The target was the bifunctional sulfur carrier protein/thiazole synthase protein of Salinivirga cyanobacteriivorans, possibly just one domain of it.

Target sequence: MIVNIKNITIFAEGKIKGANLKKTRRFTMKLQINHKEEQFEQNELTLYKLLEIKDLTFKRLLIRVNGKVINENEIGDTKLKDGDQLDIVRIISGG

Starting antibody Fv, with heavy (HC) and light (LC) chains each numbered sequentially: VH: QVQLQQSGAELVKPGASVKLSCKASGYSFTSKGFYWVKQRPGQGLEWIGEINIEDGNTNFNEKFKSKATLTVDKSSSTAYMQLSSLTSEDSAVYYCTRGRSATYWGQGTLVTVSA VL: DIQMTQSPASLSVSVGETVTITCRASENVGFGLAWYQQKQGKSPQLLVYAISTLADGVPSRFSGSGSGTQYSLKINSLQSEDFGSYYCQHNSEIPLTFGGGTKLEIK

Here is the predicted structure of the unmutated complex.
Amino acid sequence: MIVNIKNITIFAEGKIKGANLKKTRRFTMKLQINHKEEQFEQNELTLYKLLEIKDLTFKRLLIRVNGKVINENEIGDTKLKDGDQLDIVRIISGG
Amino acid sequence: QVQLQQSGAELVKPGASVKLSCKASGYSFTSKGFYWVKQRPGQGLEWIGEINIEDGNTNFNEKFKSKATLTVDKSSSTAYMQLSSLTSEDSAVYYCTRGRSATYWGQGTLVTVSA
Amino acid sequence: DIQMTQSPASLSVSVGETVTITCRASENVGFGLAWYQQKQGKSPQLLVYAISTLADGVPSRFSGSGSGTQYSLKINSLQSEDFGSYYCQHNSEIPLTFGGGTKLEIK
Repeated sequence: MIVNIKNITIFAEGKIKGANLKKTRRFTMKLQINHKEEQFEQNELTLYKLLEIKDLTFKRLLIRVNGKVINENEIGDTKLKDGDQLDIVRIISGG
Repeated sequence: QVQLQQSGAELVKPGASVKLSCKASGYSFTSKGFYWVKQRPGQGLEWIGEINIEDGNTNFNEKFKSKATLTVDKSSSTAYMQLSSLTSEDSAVYYCTRGRSATYWGQGTLVTVSA
Repeated sequence: DIQMTQSPASLSVSVGETVTITCRASENVGFGLAWYQQKQGKSPQLLVYAISTLADGVPSRFSGSGSGTQYSLKINSLQSEDFGSYYCQHNSEIPLTFGGGTKLEIK
């Protein structure tokens, strides 16, 4: 049997693959974003960094964190905690 | 910490092409884009365009769309910019950057176009 | 394209003075506003991003502010190492654009 593991989570399904077995992914933060759970490897995360990870820095956004609207000048300094609930909505400019 | 090492200075004739490189090394935040910036002597900064290292998708300032070609080699974390049909207007320092806020800048590559 | 109009174009000031550089965008740029410092012969360096957040290692005498179309970079108690050129930039849509720059000279 060839032990070849690409992803340890696949290991429980009896499938062993991997040319490059390194580290098990570790998630240190869970957020509820638009009613869906997402997990992140960062142990510290600001709202701006989250937006950068999700490729949303080029967007006009309405953002709430735990029900509170976050103004644009607060985005860089808003720190997120495990379990935070975010609503992130793109503002579409139209007539 | 990310470091961006750019290729060396170029002295080229009008009409030629040049290919510049930008190699990223060190710990990288999750930014996927390389951005390129032009600065003519004594002048301000102009954004040329970006390329996503993961899928190769590009976005350009329309001014540079026919001038610059962007490519990446994901395995070496290296971005390339080819400048074609060079004129004296292309004489400048060209910077690569990485991060949405351009957190990391290369040292710049001087291109001099001279007959 | 969003035009970034930066003023003043140059400024001659003494160490210890307070300086304000302004940047007007031709339309709302949201939170995608940054400031860079470039010393002669060197690459630009990020000072401020997301309007008001200082980049790592930037002294607290620098501050950014603004919203909508009007933004400012303030330098309190100017130091001799602060002279150089300053640029604002938006990253709210393609293409990204820079202000024309402000050259800060010691009088």

All structures and binding effects here are model predictions, so experiments might show something different.

## HC Y35V

HC Y35, in CDR-H1, had no steady contact with the target. Modelled in complex, the Y35V variant seemed no different as a binder from the starting design. Valine made no steady contact either, which probably explains why losing the ring mattered so little.

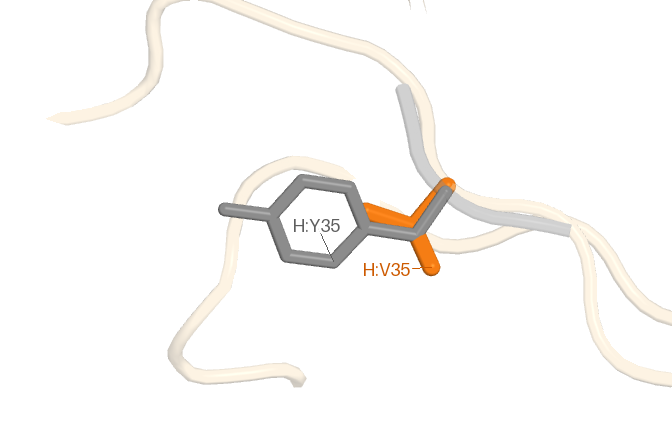
HC Y35V, with the old side chain in gray and the new in orange; target residues, blue in these close-ups, are too distant to appear. Here and below, any dashes link polar atoms that lie close in one sampled model; a bond that most other predictions lack is treated as absent in the text.

## LC L96I

LC L96, in CDR-L3, also lacked a lasting target contact. With isoleucine there, predicted binding was essentially unchanged, and the starting design stayed in place. The mutation only moved a branch in a hydrophobic side chain and added no contact.

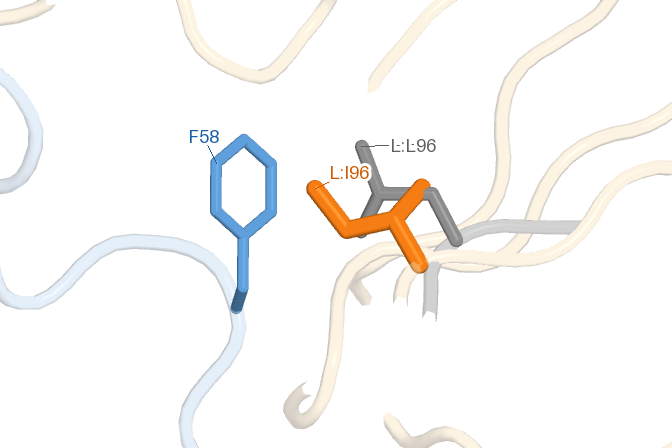
LC L96I beside target F58.

## LC S52D

LC S52, in CDR-L2, hydrogen-bonded to the backbone of target N73. All told, the S52D variant was predicted to bind more weakly. The model could not place it confidently on the target. Aspartate may have been unwelcome because it brought a negative charge near target D77.

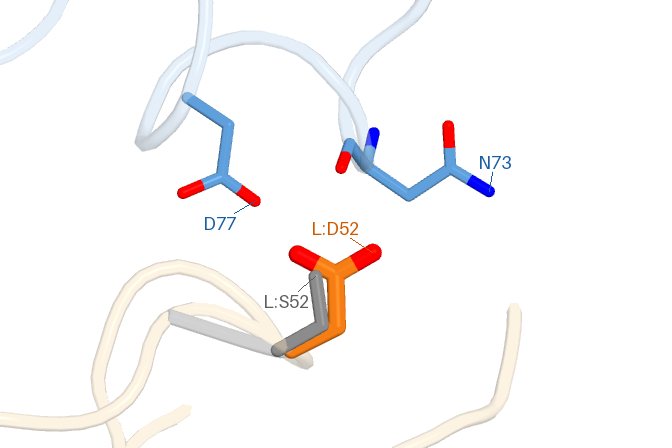
LC S52D overlaid on the earlier pose, with target N73 and D77.

## LC T53L

Next door, LC T53 rested against target G76 and hydrogen-bonded to D77. In the model, the T53L variant looked like a weaker binder. It had no reliable pose. Leucine lacks threonine's hydroxyl and is bulkier, so it probably suited this close, polar contact poorly.

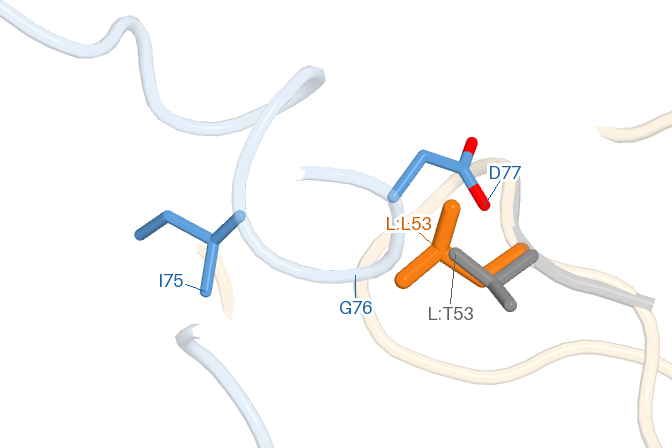
LC T53L overlaid on the earlier pose, with target I75, G76 and D77.

## HC R100Y

HC R100, in CDR-H3, formed a salt bridge with target D55 and a backbone hydrogen bond to target E52. Tyrosine in its place weakened predicted binding relative to the starting design. No convincing pose emerged, plausibly because a neutral ring could not replace a positive charge on this acidic patch.

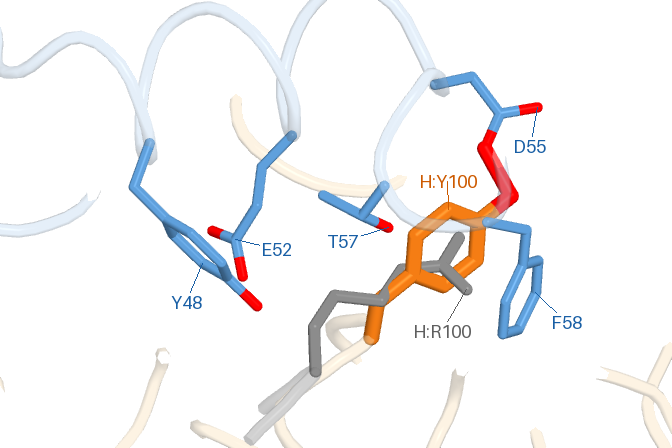
HC R100Y with target Y48, E52, D55, T57 and F58.

## HC G33Y

HC G33, in CDR-H1, had no side chain and no steady hold on the target. Overall, the G33Y variant was predicted to bind far more strongly, and it became the best design so far.

The tyrosine packed against target D55 and hydrogen-bonded to it. The pose also shifted, and HC T30 gained a hydrogen bond to target E52. A long side chain with a hydroxyl at its tip apparently bridged a gap, though the new pose may have contributed too.

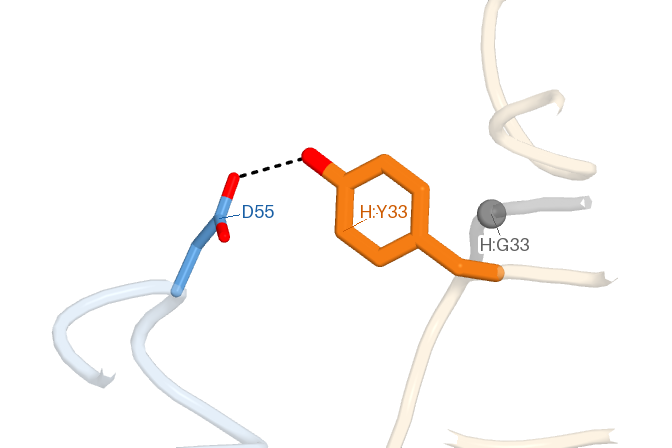
HC G33Y with target D55.

## LC Y49I

LC Y49, a framework residue just before CDR-L2, packed against target Y48. Modelled on the new G33Y background, the Y49I variant appeared to be a much weaker binder.

Isoleucine still touched Y48, but HC S101 traded its hydrogen bond to that residue for a packing contact and bonded to target E52 instead. These changes hardly explain so large a drop, although a flat ring may support Y48 better than a branched chain does.

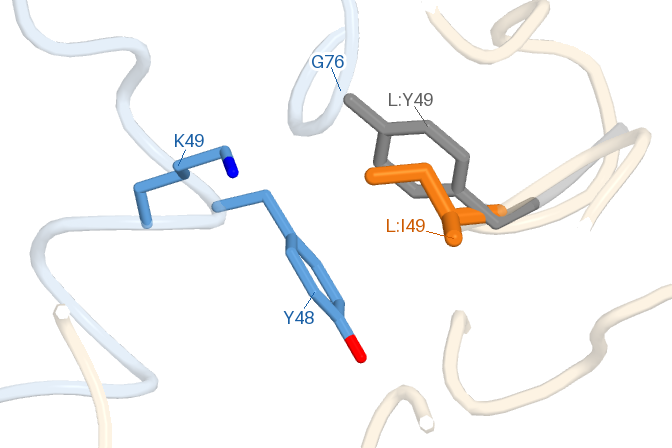
LC Y49I with target Y48, K49 and G76.

## HC Y33T

The newly installed HC Y33 leaned on target D55 and hydrogen-bonded to it. With threonine instead, predicted binding fell below that of the best design so far.

Threonine only grazed D55, and the pose moved. New contacts appeared, including a salt bridge from LC E27 to target K59, but LC I51, T53 and I94 lost their packing on target N73, D77 and F58, respectively. A hydroxyl evidently needed tyrosine's reach to be useful here.

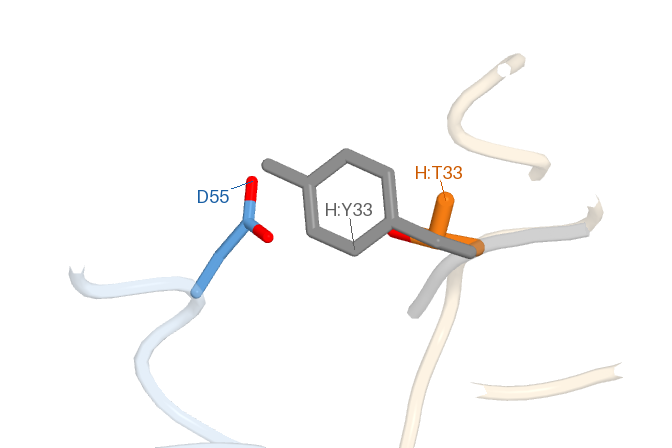
HC Y33T with target D55, the earlier binder overlaid on the new pose.

## LC S92L

LC S92, in CDR-L3, just brushed target F58. On balance, the S92L variant was expected to bind more weakly than the best design so far. Leucine did pack against target R60, so the contacts offer no clear reason for the loss. An added contact was no guarantee of a better design.

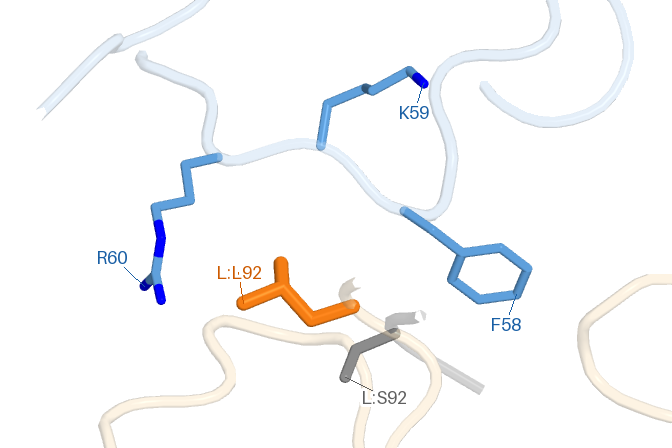
LC S92L with target F58, K59 and R60.

## LC F31N

LC F31, in CDR-L1, nestled among target Y48, L51, T57, E72 and I75. The modelled F31N variant came across as a far weaker binder. It found no dependable pose. A small polar amide was probably a poor substitute for a ring covering this largely hydrophobic patch.

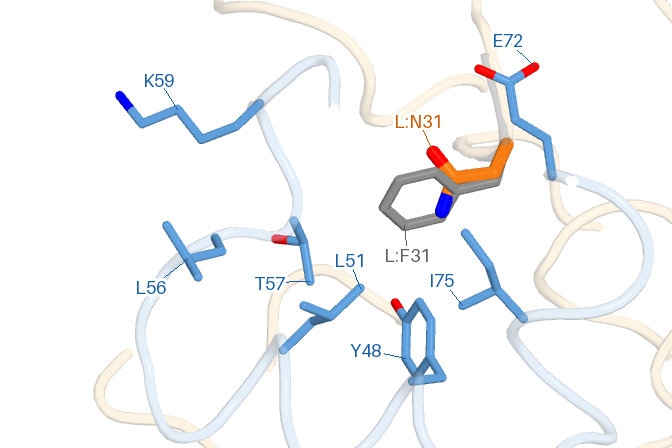
LC F31N overlaid on the earlier pose, with target residues including Y48, L51, T57, E72 and I75.

## LC G30F

The adjacent LC G30 made only glancing contact with target E72. Phenylalanine there left predicted binding about level with the best design so far, and was not kept.

The ring packed on target R60 and E72, while HC K32 gained a hydrogen bond to the backbone of target I53 and LC I51 met E72. There seemed to be room for bulk, but little reward for laying it against charged side chains.

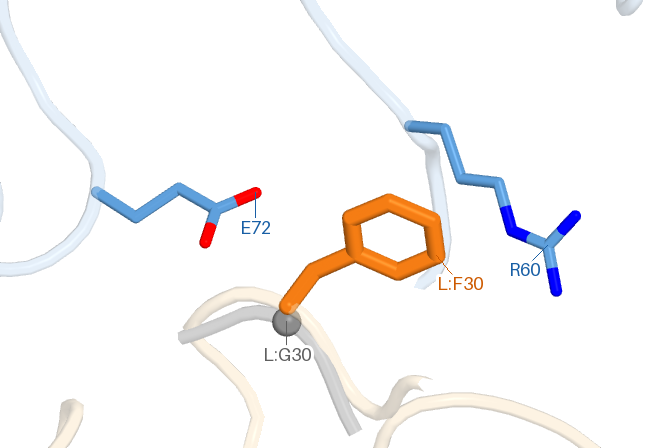
LC G30F with target R60 and E72.

## LC F31L

This mutation put leucine in place of the LC F31 ring that touched target Y48, L51, T57, E72 and I75. All told, the variant was predicted to bind much more weakly. As with asparagine, the model could not settle on a pose. Hydrophobicity alone seemed insufficient, suggesting that the patch needed the ring's size and flat shape.

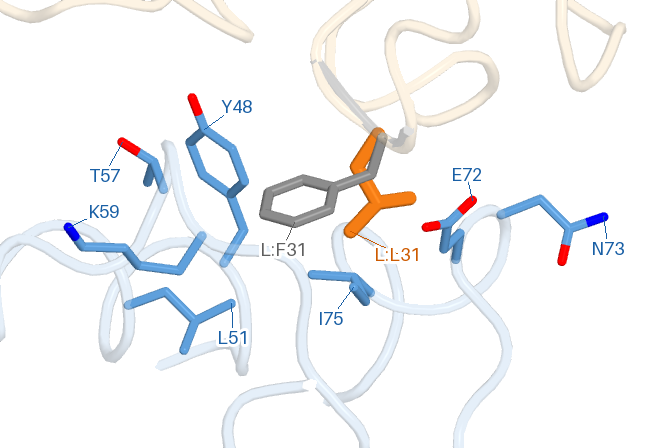
LC F31L overlaid on the earlier pose, with target residues including Y48, L51, T57, E72 and I75.

## LC T53R

In the best design so far, LC T53 packed on target G76 and D77 and hydrogen-bonded to D77. Modelled with the target, the T53R variant seemed a far weaker binder. Its placement was uncertain, even though arginine could in principle pair with D77. Together with the leucine result, this suggested a tight spot suited to a short polar side chain.

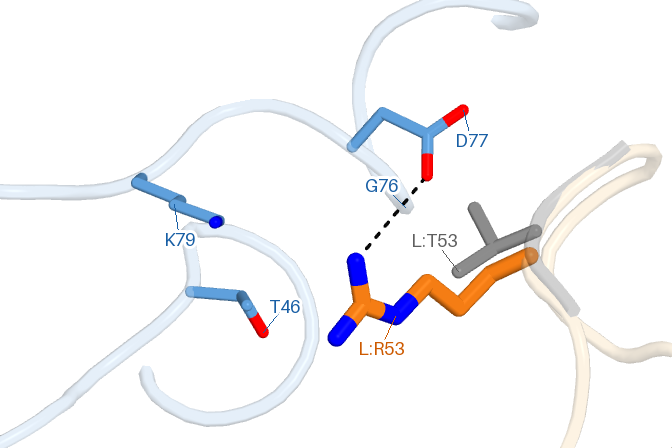
LC T53R with target T46, G76, D77 and K79.

## HC R100L

By now HC R100 packed against target F58 as well as forming its salt bridge with target D55. Changing it to leucine sharply reduced predicted binding relative to the best design so far. No trustworthy pose was found. Leucine and tyrosine both offered surface for packing but no charge, pointing to the salt bridge as the likely missing piece.

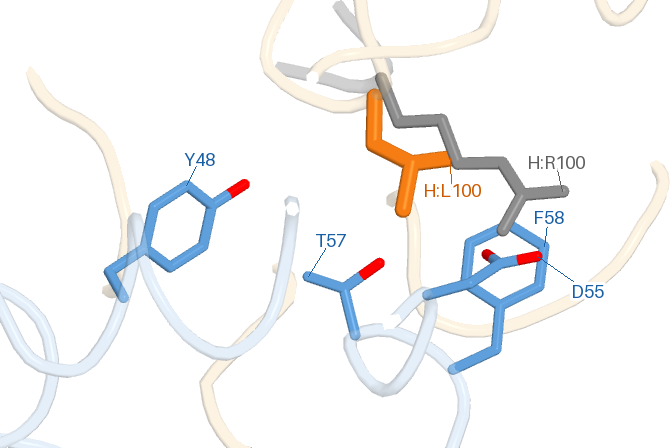
HC R100L overlaid on the earlier pose, with target Y48, D55, T57 and F58.

## HC D55N

The antibody's own D55, in CDR-H2, had no persistent contact with the target. Overall, the D55N variant was predicted to bind about as well as the best design so far, which stayed unchanged. Asparagine also stayed clear of the target, although HC S31 picked up packing on target E52. The charge was probably too distant to matter much.

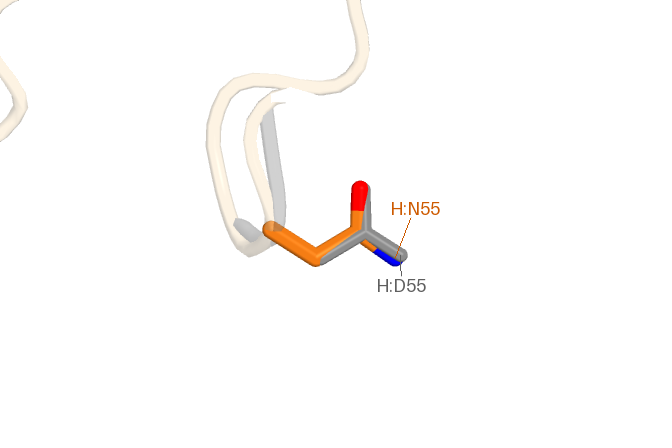
HC D55N, the earlier binder overlaid on the new pose, with no target residue near enough to draw.

## LC S52R

LC S52 still held its hydrogen bond to the backbone of target N73. In the modelled complex, the S52R variant looked like a stronger binder, and it joined HC G33Y in the best design so far.

Arginine kept that bond, packed on N73 and formed a salt bridge with target D77. LC I51 gained packing on target E72, while LC T53 lost its packing on D77. Set against the earlier aspartate, this suggested that complementing the charge of D77 was what helped.

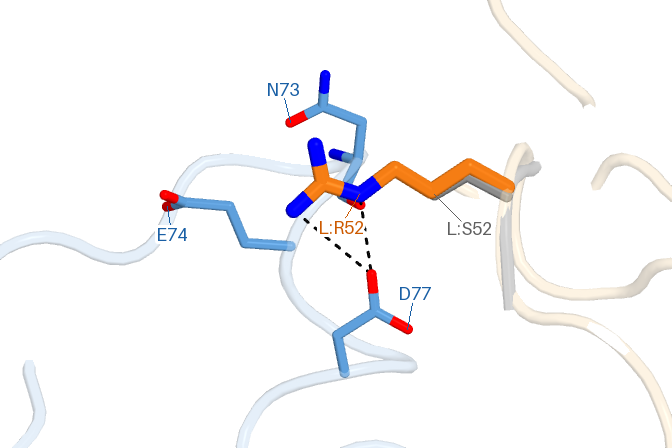
LC S52R with target N73, E74 and D77.

## LC N91F

LC N91, in CDR-L3, lightly touched target Y48, T57 and F58. Phenylalanine there improved predicted binding over the best design so far, and was carried forward with HC G33Y and LC S52R.

The new ring packed against Y48, which LC F31, Y49 and A50 also contacted. It likely helped by replacing a loosely fitting polar group with a broad nonpolar face.

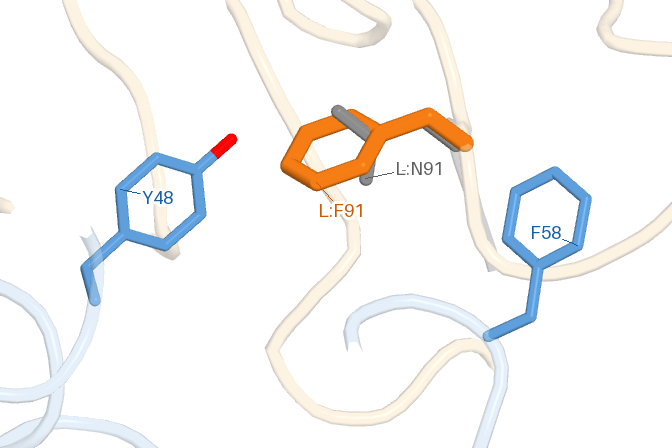
LC N91F with target Y48 and F58.

## LC G30S

LC G30, still only skimming target E72, was changed to serine. All told, this variant was predicted to bind much like the best design so far, and it was not adopted. Serine hydrogen-bonded to E72 and packed on target R60. As with phenylalanine, the extra contacts counted for little, perhaps because these charged residues were equally well served by water.

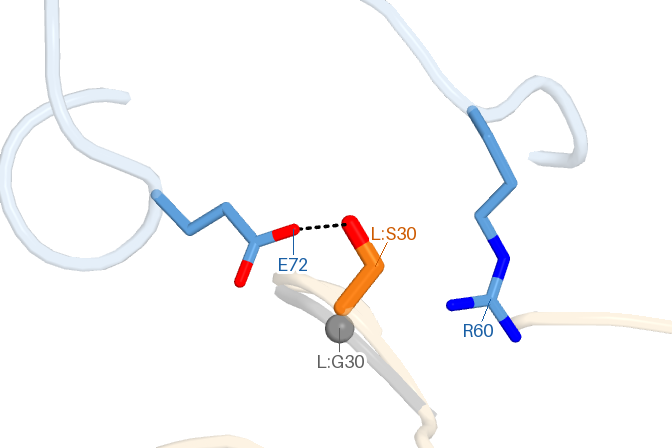
LC G30S with target R60 and E72.

## What the target wants

The best design overall carried HC G33Y and LC S52R/N91F. It had a confidently modelled interface and was predicted to bind far more strongly than the starting design.

Final sequence: VH: QVQLQQSGAELVKPGASVKLSCKASGYSFTSKYFYWVKQRPGQGLEWIGEINIEDGNTNFNEKFKSKATLTVDKSSSTAYMQLSSLTSEDSAVYYCTRGRSATYWGQGTLVTVSA VL: DIQMTQSPASLSVSVGETVTITCRASENVGFGLAWYQQKQGKSPQLLVYAIRTLADGVPSRFSGSGSGTQYSLKINSLQSEDFGSYYCQHFSEIPLTFGGGTKLEIK

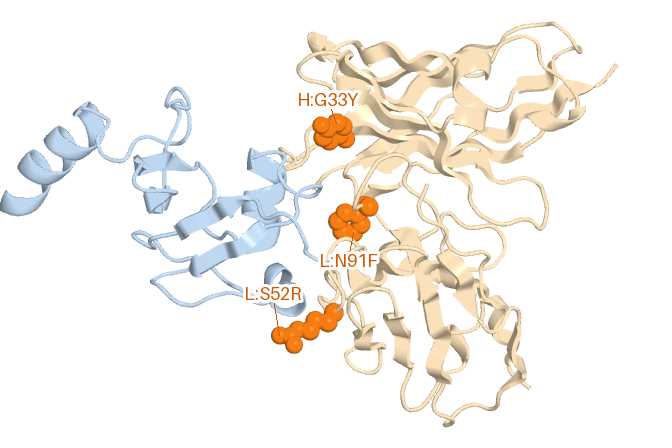
The final complex, with the target in pale blue, the binder in pale orange and the mutated side chains as orange spheres.

The predictions favor aromatic rings around target Y48: phenylalanine at LC 31, where it also covers target L51 and I75, tyrosine at LC 49 and phenylalanine at LC 91. HC S101 adds a hydrogen bond to Y48, and LC I94 and L96 pack on nearby target F58.

They also favor pairing each of two target aspartates with an arginine and a hydroxyl. Target D55 takes HC R100 and the long reach of HC Y33, while target D77 takes LC R52 and the compact LC T53.

The changes to avoid, on these predictions, are smaller nonaromatic residues at LC 31, LC 49 or HC 33, neutral ones at HC 100, a negative charge at LC 52, bulk at LC 53 and leucine at LC 92. The substitutions tried at HC 35, HC 55, LC 30 and LC 96 made little predicted difference.